Nanobody design against the nucleoid-associated protein DWQ01_14125

The target is DWQ01_14125, a nucleoid-associated protein from a Planctomycetota bacterium.

Target sequence: MAGSLGDLGGLLRQAQKMQRQVAELQEELNQRTFEGSAGGGAVTAKVSGARQILEIKIQPEVVNPEEVDLLEDLVSGAVREALRKAEESTQAEMQKVTGGMGLPGLM

The site centres on the target's glycine loop, G39, G40 and G41, between strands carrying E35, S37, A38 and T44. Beside it lie Q59, an acidic stretch including E61, E66 and E67, and a helix presenting L70 and L74.

The binder is a nanobody (VHH) of 117 residues, with this starting sequence: EVQLVESGGGLVQPGGSLTLSCAASGFTIVFHYFAWYRQAPGKKRELVAYIEISGKAGYMKSVKGRFTISRDNAKNSVYLQMNSLRAEDTAVYYCAAGNKPGTPSYWGQGTLVTVSS

Co-folded model of the target and the binder:
């Protein structure tokens, strides 16, 4: 009787500990930065683990009013690459804490 | 010593074709991105085509469908196949390479392409 209630309390404490560990890791990951590039480095993008765009650098050689489509593709490519790196890093670190319990959409 | 040496430039009539070569020495190209830039007299240097380390290629709009960038790791070389050449393609073409974002670390001396009737 008392052992069953104590077992439930222990499980609740473990769940709360894990929840706190996940929150702490997420905050640390939000502070990390990730960099992507496109066009051999002609455009670079820096994002945070919180998926905020922090910086975009563009080389002058791709700034041409007659070739705006190229610039748009390069910016999109650089940002996409930076975000992909951030997502991969976040998933890898969360898997260490959660023991692989991550499901699509649970992040 | 690291070098990029372009070749294959010359005089060609509108509608003609040329293949530019960029031979690398002093490093293996497997881990480097490459790009072709061009500069016409009195104009800014502009990116024409690039090939990422992954093999993904891209092109400026005015050359898409006419130009093809490729690499041959066995020959340690990169190529620019230029078809359906036009007068506005006249420029000095530069091969450039690097392995970090930003301005490429290595540049060739350039090869002149003149498209004239």
């Amino acid at each position: 009787m008392a052992g069953s209630l104590g077992d439930l309390g222990g499980l609740l404490r473990q769940a709360q500990k894990m929840q706190r560990q996940v929150a702490e890791l997420q905050e640390e990951l939000n502070q990390r930065t990730f960099e992507g590039s496109a066009g051999g480095g002609a455009v670079t993008a820096k994002v945070s683990g919180a998926r905020q765009i922090l910086e975009i650098k563009i080389q002058p050689e791709v700034v041409n009013p007659e070739e705006v489509d190229l610039l748009e593709d390069l910016v999109s490519g650089a940002v996409r690459e930076a975000l992909r790196k951030a997502e991969e890093s976040t998933q890898a670190e969360m898997q260490k804490v959660t023991g692989g319990m991550g499901l699509p959409g649970l992040m | 010593e690291v070098q990029l040496v372009e070749s294959g430039g010359g005089l060609v009539q509108p509608g003609g074709s040329l293949t530019l070569s960029c031979a690398a020495s002093g490093f293996t190209i497997v881990f480097h991105y490459f790009a072709w830039y061009r500069q016409a007299p009195g104009k800014k240097r502009e990116l024409v085509a690039y090939i990422e380390i992954s093999g993904k290629a891209g092109y400026m709009k005015s050359v898409k469908g006419r130009f093809t960038i490729s690499r041959d790791n066995a020959k340690n070389s990169v190529y620019l196949q230029m078809n359906s050449l036009r007068a506005e393609d006249t420029a000095v073409y530069y091969c450039a390479a690097g392995n970090k974002p930003g301005t490429p670390s290595y540049w060739g001396q350039g090869t002149l392409v003149t498209v004239s009737s």

Residues are numbered sequentially along each chain, without an antibody numbering scheme. All structures and changes in binding come from computation, not experiment. Each candidate carries mutations in the binder and is compared with the template, the best design up to that point.

The first candidate combines Y59M in CDR2 with G102F in CDR3. Y59 grazes target L70, and G102 shares a backbone hydrogen bond with target G41. The pair is predicted to bind much worse, and no reliable pose emerges. Phenylalanine may crowd the glycine loop, but either mutation could be responsible.

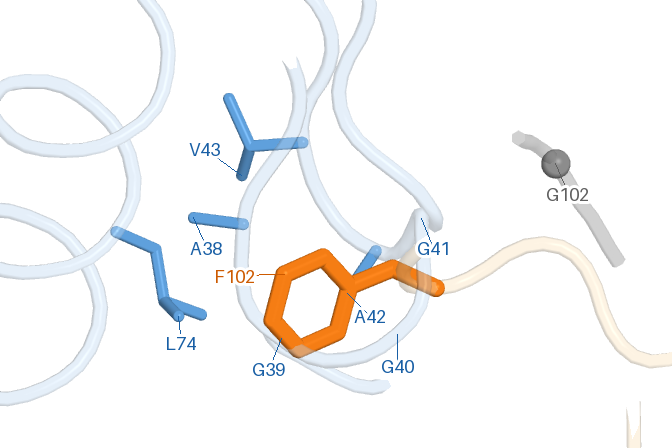
G102F, laid onto the template's pose near target G39 to A42 and L74, with the old side chain gray, the new one orange and target residues blue. Here and below, any dashes link polar atoms that lie close in one sampled model; the text goes by what most predictions agree on, which may be fewer bonds.

Y50S changes a CDR2 tyrosine that rests against target G39 and L74. Predicted binding is much worse, with no dependable pose. Serine keeps a hydroxyl but lacks the ring, which probably fills the space between the target's loop and helix.

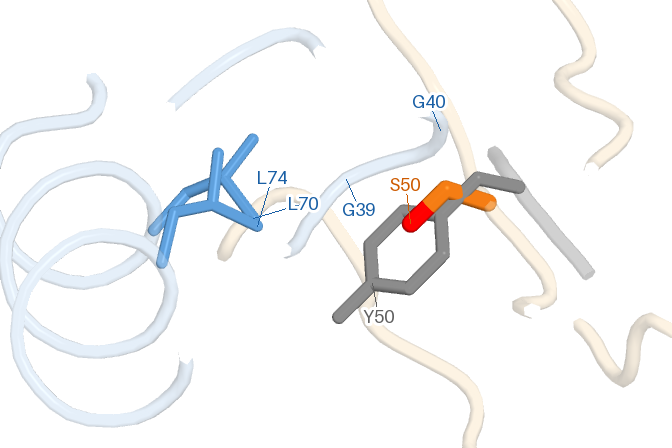
Y50S beside target G39, G40, L70 and L74.

Y33G removes a CDR1 side chain that lies against target G40 and hydrogen-bonds to its backbone. This candidate is predicted to bind better and becomes the template. G33 only brushes G40, but binder L47 and Y50 now reach target L70, and binder K61 bonds to the backbone of target E66. Hydrogen bonds from binder L47, E52 and S62 to target E61, G40 and E67, respectively, are lost. Removing the ring may let the binder settle closer to the helix.

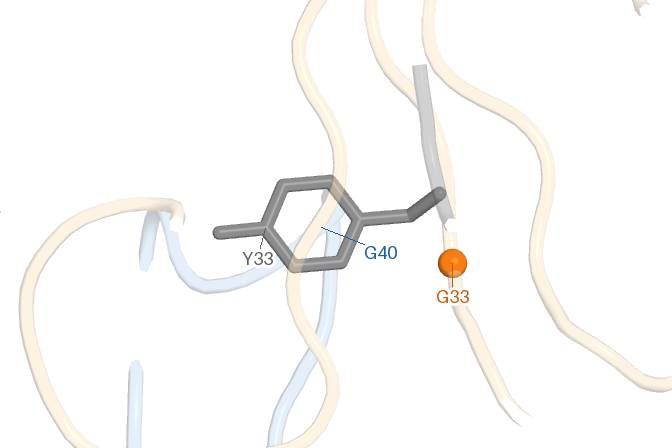
Y33G beside target G40.

G33H and G102L replace glycines in light contact with the target, the former at G40 and the latter at G41, T44 and Q59. Together they are predicted to bind much worse. No credible pose remains, perhaps because one or both side chains obstruct the approach to the loop.

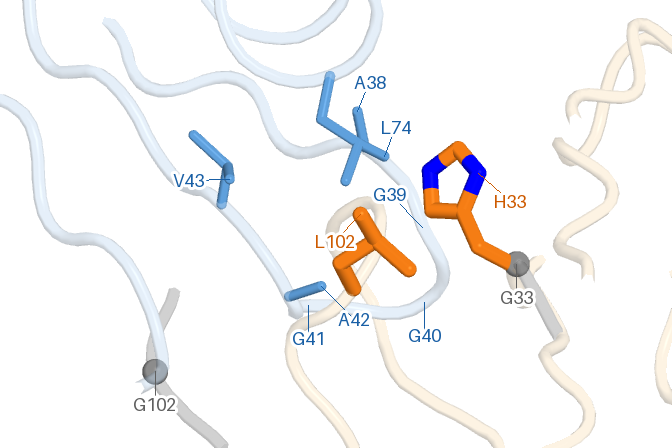
G102L and G33H, laid onto the template's pose near target A38 to V43 and L74.

P101G and T103S both alter CDR3, where P101 sits against target E35 and T44, and T103 skims target G41 and Q59. The prediction is better binding, so both carry forward. The G101 backbone hydrogen-bonds to E35, and S103 pairs backbones with G41. Binder Y37 trades its packing against target E61 for a bond to Q59, while the backbones of binder N99 and G102 bond to target S37 and T44. Releasing proline's constraint may let CDR3 present its backbone, although the two mutations are not separated.

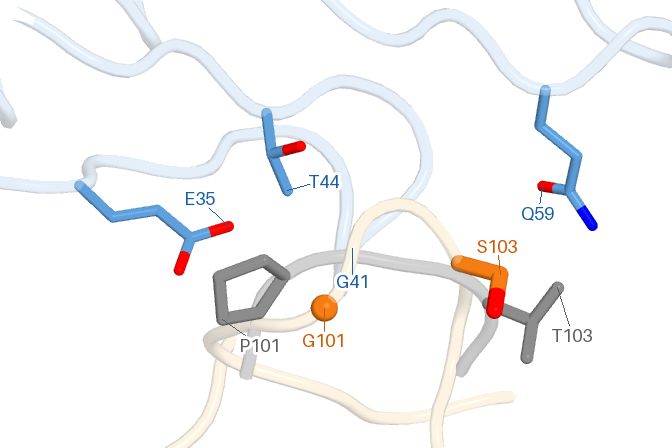
P101G and T103S with target E35, G41, T44 and Q59.

K100S shortens a CDR3 lysine that has only glancing contact with target E35, S37 and T44. Predicted binding is essentially unchanged, and the template keeps lysine. Serine makes the same faint contacts, while binder G102 takes over from Y37 in bonding to target Q59. The lysine side chain seems to contribute little.

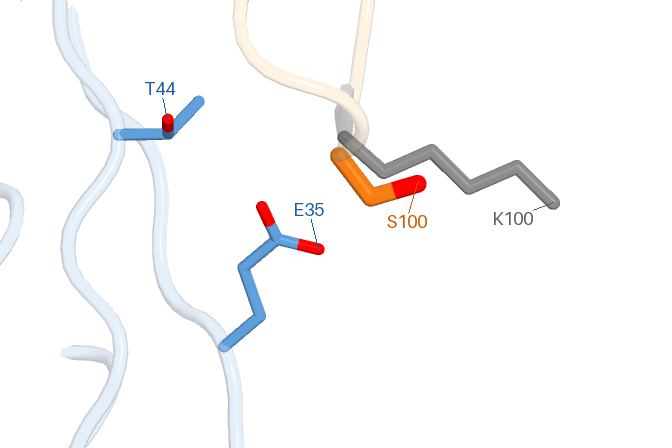
K100S near target E35 and T44.

G33M comes with Y50T. G33 barely meets target G40, whereas Y50 lies across target G39, L70 and L74. The candidate is predicted to bind much worse and has no trustworthy pose. Losing the ring could be enough, as with Y50S, though methionine may also crowd the loop.

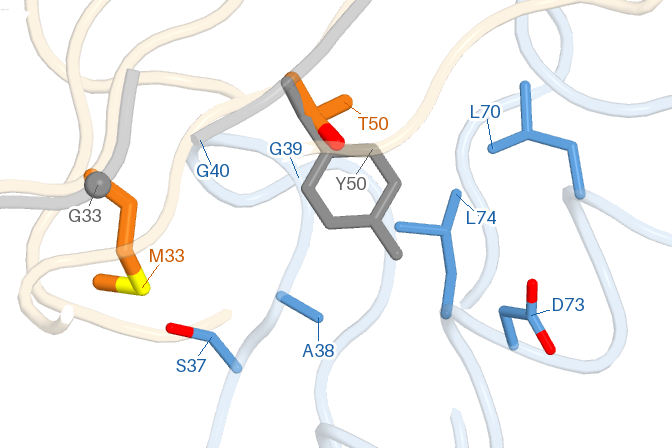
Y50T and G33M with target S37 to G40, L70, D73 and L74.

G98A and S105Q change opposite ends of CDR3. G98 shares a backbone hydrogen bond with target G40, and S105 has no lasting target contact. This pair is predicted to bind better, and both join the template. A98 nestles against G40, while Q105 bonds to the G40 backbone, rests on target G41 and bonds to target Q59. Binder L47 and K100 pair backbones with target E61 and S37, while binder G101, G102 and S103 give up their bonds to target E35, T44 and G41. A methyl group and a longer amide plausibly fit the loop more closely, with their separate shares unknown.

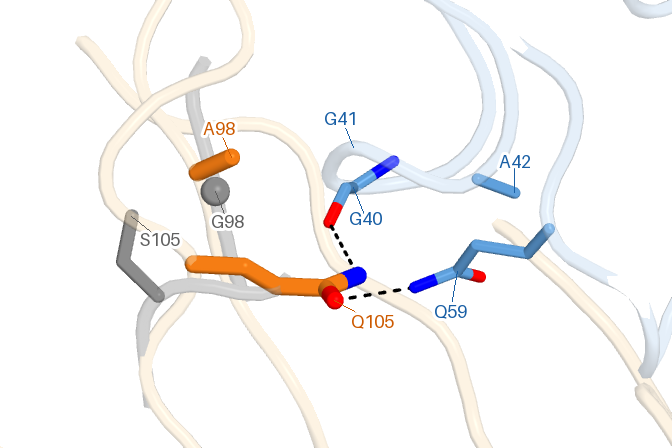
S105Q and G98A with target G40, G41, A42 and Q59.

E52D shortens a CDR2 glutamate that leans on target A38 and hydrogen-bonds to the backbone of target G39. Binding is predicted to be worse. Aspartate makes no persistent contact, and the bonds from binder L47 to target E61 and binder G102 to target S37 disappear. Since the charge is the same, reach is the likely difference.

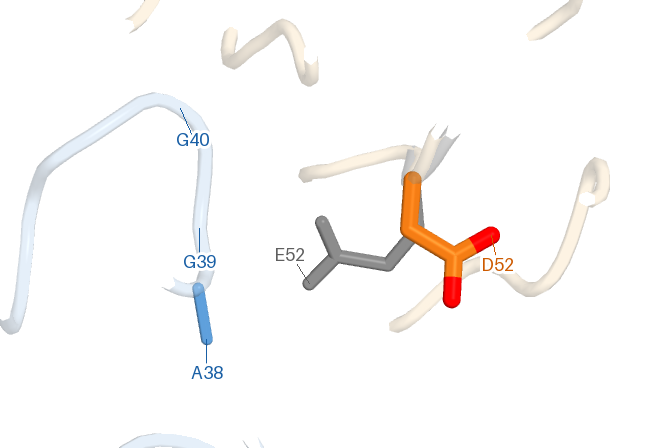
E52D beside target A38, G39 and G40.

E52I replaces the same glutamate, alongside G102E at a glycine whose backbone bonds to target S37. Much worse binding is predicted. The pose shifts: I52 meets target A38, G77 and E81, while E102 only grazes target E35. Despite new contacts with target G39 and L74, bonds to target S37, Q59 and E61 are lost. Isoleucine's side chain cannot hydrogen-bond, and a new acid near E35 may be repelled; either could contribute.

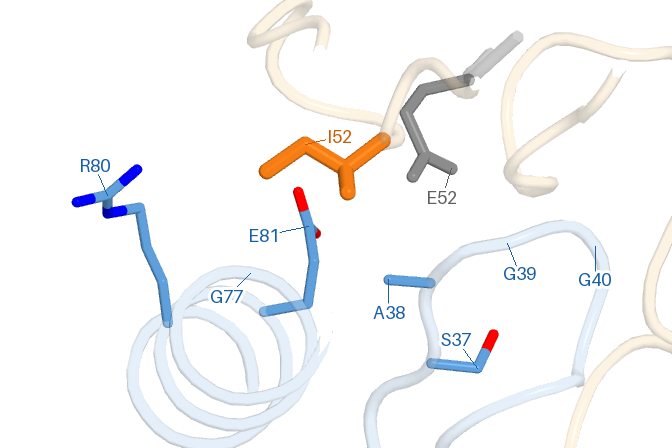
E52I with target S37 to G40, G77, R80 and E81.

K100S returns on the current template, where the lysine's backbone bonds to target S37 and its charge lies near the like charge of target R84. The candidate is predicted to bind about as well, and lysine stays. S100 bonds to target K85, and binder E52 and G101 gain bonds to target G40 and S37. However, binder Y37 loses target Q59, and the packing against target L70 goes. These exchanges may offset any relief from repulsion.

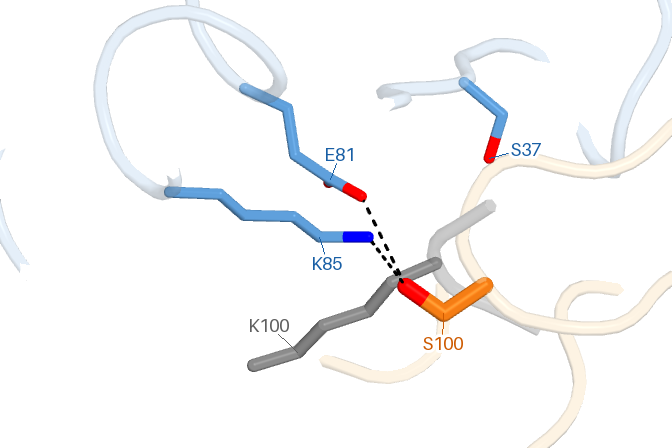
K100S near target S37, E81 and K85.

G33V puts a branched side chain where glycine lightly touches target G40. It is predicted to bind much worse. Valine does sit against G40, and new bonds form to target V63 and E67, but binder Y37, E52 and K61 lose contacts with target Q59, A38 and E66. As with the original tyrosine, bulk here may hold the binder in a less favorable position.

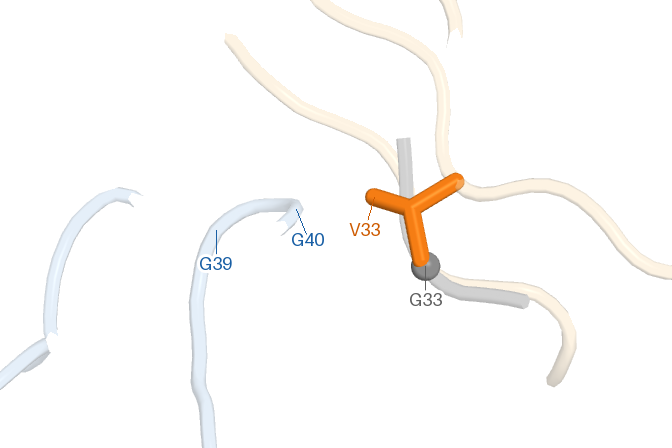
G33V beside target G39 and G40.

A97L and A98Y enlarge neighboring CDR3 alanines, of which A97 skims target G40 and A98 presses against it. The prediction is much worse binding. L97 remains marginal, while Y98 pairs backbones with G40 and covers target G41, A42 and Q59. Binder Y37 loses its bond to Q59, and binder N99 and K100 lose backbone bonds to target S37. The added bulk may push CDR3 off the strand.

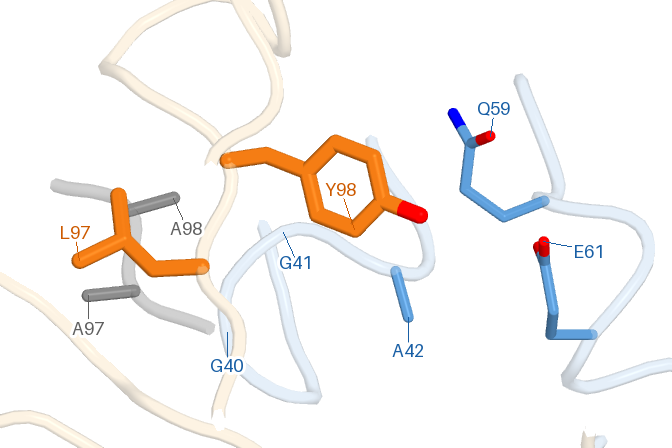
A98Y and A97L with target G40, G41, A42, Q59 and E61.

F34N in CDR1 accompanies G102F. F34 brushes target G39 and G40, and the G102 backbone bonds to target S37. This candidate is predicted to bind worse. F102 spreads over target E35, T44, A45, K46, E55 and K57, yet binder Y37, L47 and N99 lose contacts with target Q59, L70 and S37. That largely polar patch may reward an aromatic ring poorly, or losing F34 may disturb the binder's core.

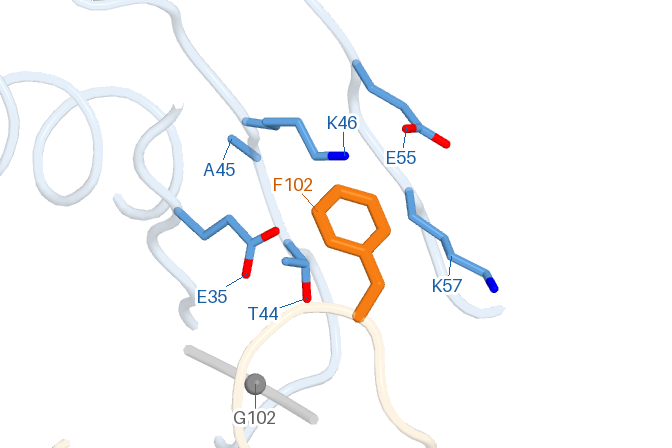
G102F with target E35, T44, A45, K46, E55 and K57, the template binder laid onto the new pose.

A98T slightly enlarges the alanine resting on target G40. The single mutation is predicted to bind much worse. Threonine touches both G40 and G41, but binder Y37 loses its bond to target Q59, and binder N99 and K100 lose backbone bonds to target S37. The same losses accompany tyrosine here, suggesting room for little more than a methyl group.

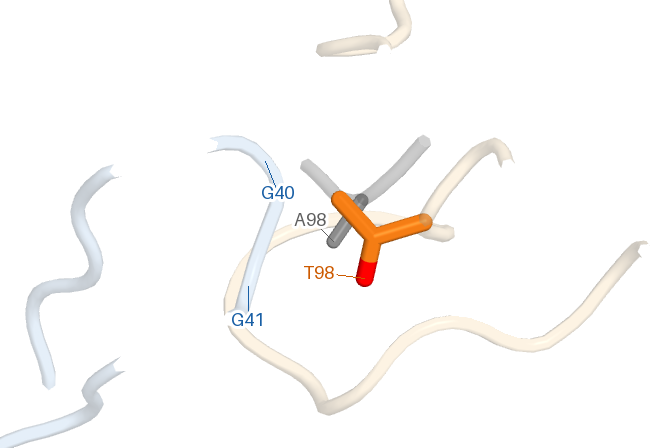
A98T beside target G40 and G41.

F34M is paired with I53T in CDR2. F34 has faint contact with target G39 and G40, and I53 has none that persists. Predicted binding is much worse. M34 grazes G40 and T53 stays clear of the target, while bonds to target Q59 and S37 again drop away. The mutated residues' own contacts do not explain this; an effect on the binder's fold is possible.

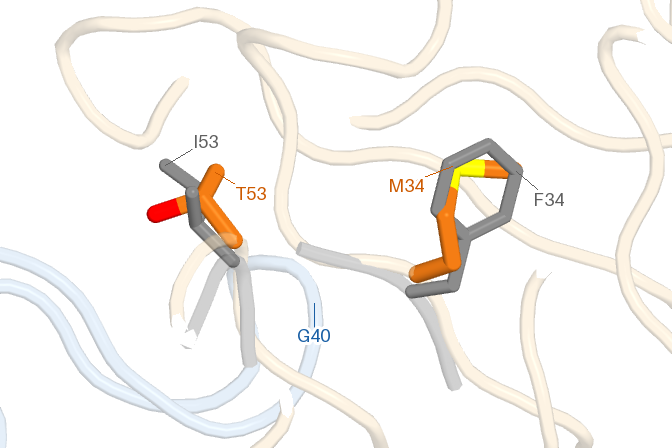
F34M and I53T with target G40.

A35H changes a CDR1 alanine that just reaches target G39 and G40. The candidate is predicted to bind much worse, and no convincing pose is found. The imidazole ring probably takes space that the target's loop needs.

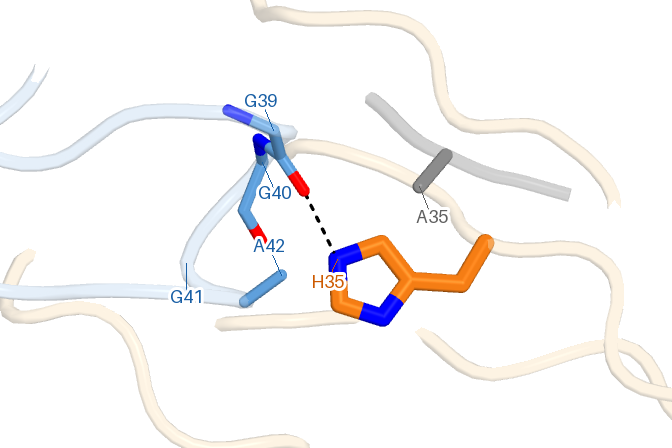
A35H beside target G39, G40, G41 and A42.

Y50V and Y59W replace two CDR2 tyrosines. Y50 spans target G39, L70 and L74, and Y59 skims L70. The pair is predicted to bind much worse. Valine keeps G39 and L74 but misses L70, while tryptophan only brushes target E67 and L70. This fits a need for the ring at position 50, though Y59W may add to the cost.

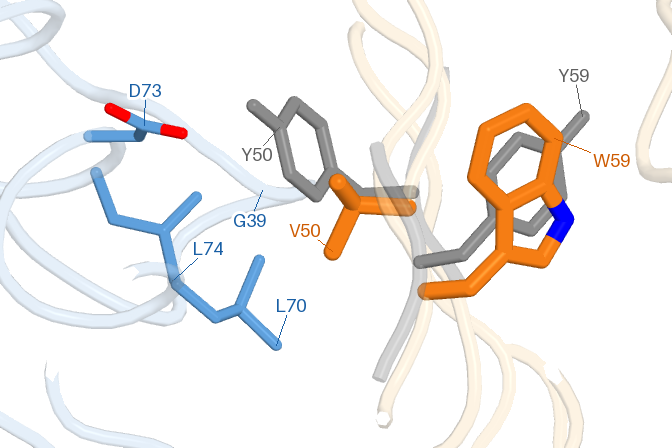
Y50V and Y59W with target G39, L70, D73 and L74.

A98T is combined with Q105L. A98 rests on target G40, and Q105 lies against target G41 while bonding to G40 and Q59. Much worse binding is predicted. T98 touches G40 and G41, and leucine keeps G41 but loses the glutamine's hydrogen bonds. The salt bridge from binder R45 to target E61 also goes, as do bonds from binder Y37 and K61 to target Q59 and E66. Threonine alone already carries a large predicted penalty, so the cost of leucine is uncertain.

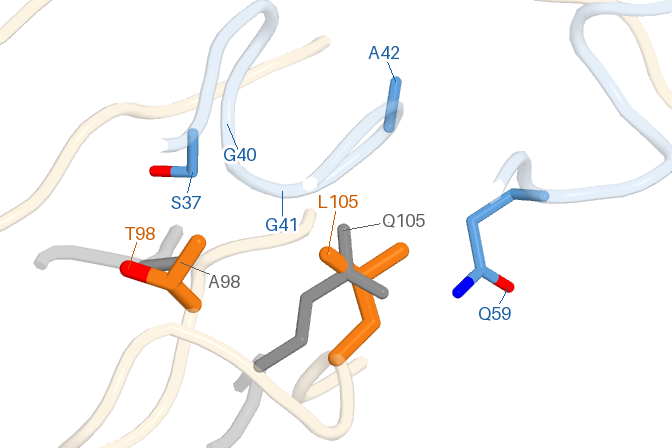
Q105L and A98T with target S37, G40, G41, A42 and Q59.

The best design overall carries Y33G, G98A, P101G, T103S and S105Q. It is predicted to bind much better than the starting nanobody, with moderate confidence in the modelled interface.

Final sequence: EVQLVESGGGLVQPGGSLTLSCAASGFTIVFHGFAWYRQAPGKKRELVAYIEISGKAGYMKSVKGRFTISRDNAKNSVYLQMNSLRAEDTAVYYCAAANKGGSPQYWGQGTLVTVSS

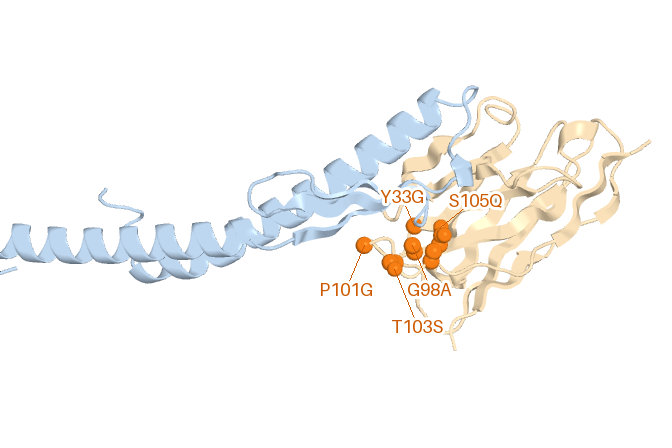
The whole final complex, with the target pale blue, the binder pale orange and side chains that differ from the start as orange spheres.

The predictions favor a binder that leaves room for the target's glycine loop and hydrogen-bonds to its exposed backbone. That means glycine at binder position 33, alanine at 35 and 98, and polar side chains long enough to reach the loop, as E52 and Q105 do. Binder Y50 supplies an aromatic ring between that loop and target L70 and L74. The framework also carries the modelled interface, although these positions are never varied: Y37 meets target Q59 and E61, R45 forms a salt bridge with E61, L47 covers target V62 and L70, and K61 bonds to target E66 and E67.

Binder positions 99, 100 and 102 hold target S37 through their backbone, and the predictions appear to favor a flexible CDR3 with small residues from 101 to 103, while position 100 accepts lysine or serine. They argue against adding bulk around the glycine loop, shortening E52 or removing the Y50 ring. Replacing F34 or G102 also looks unfavorable, though that evidence comes only from paired mutations. Extra local packing is a poor trade in these models when it costs the hydrogen bonds to target S37 and Q59.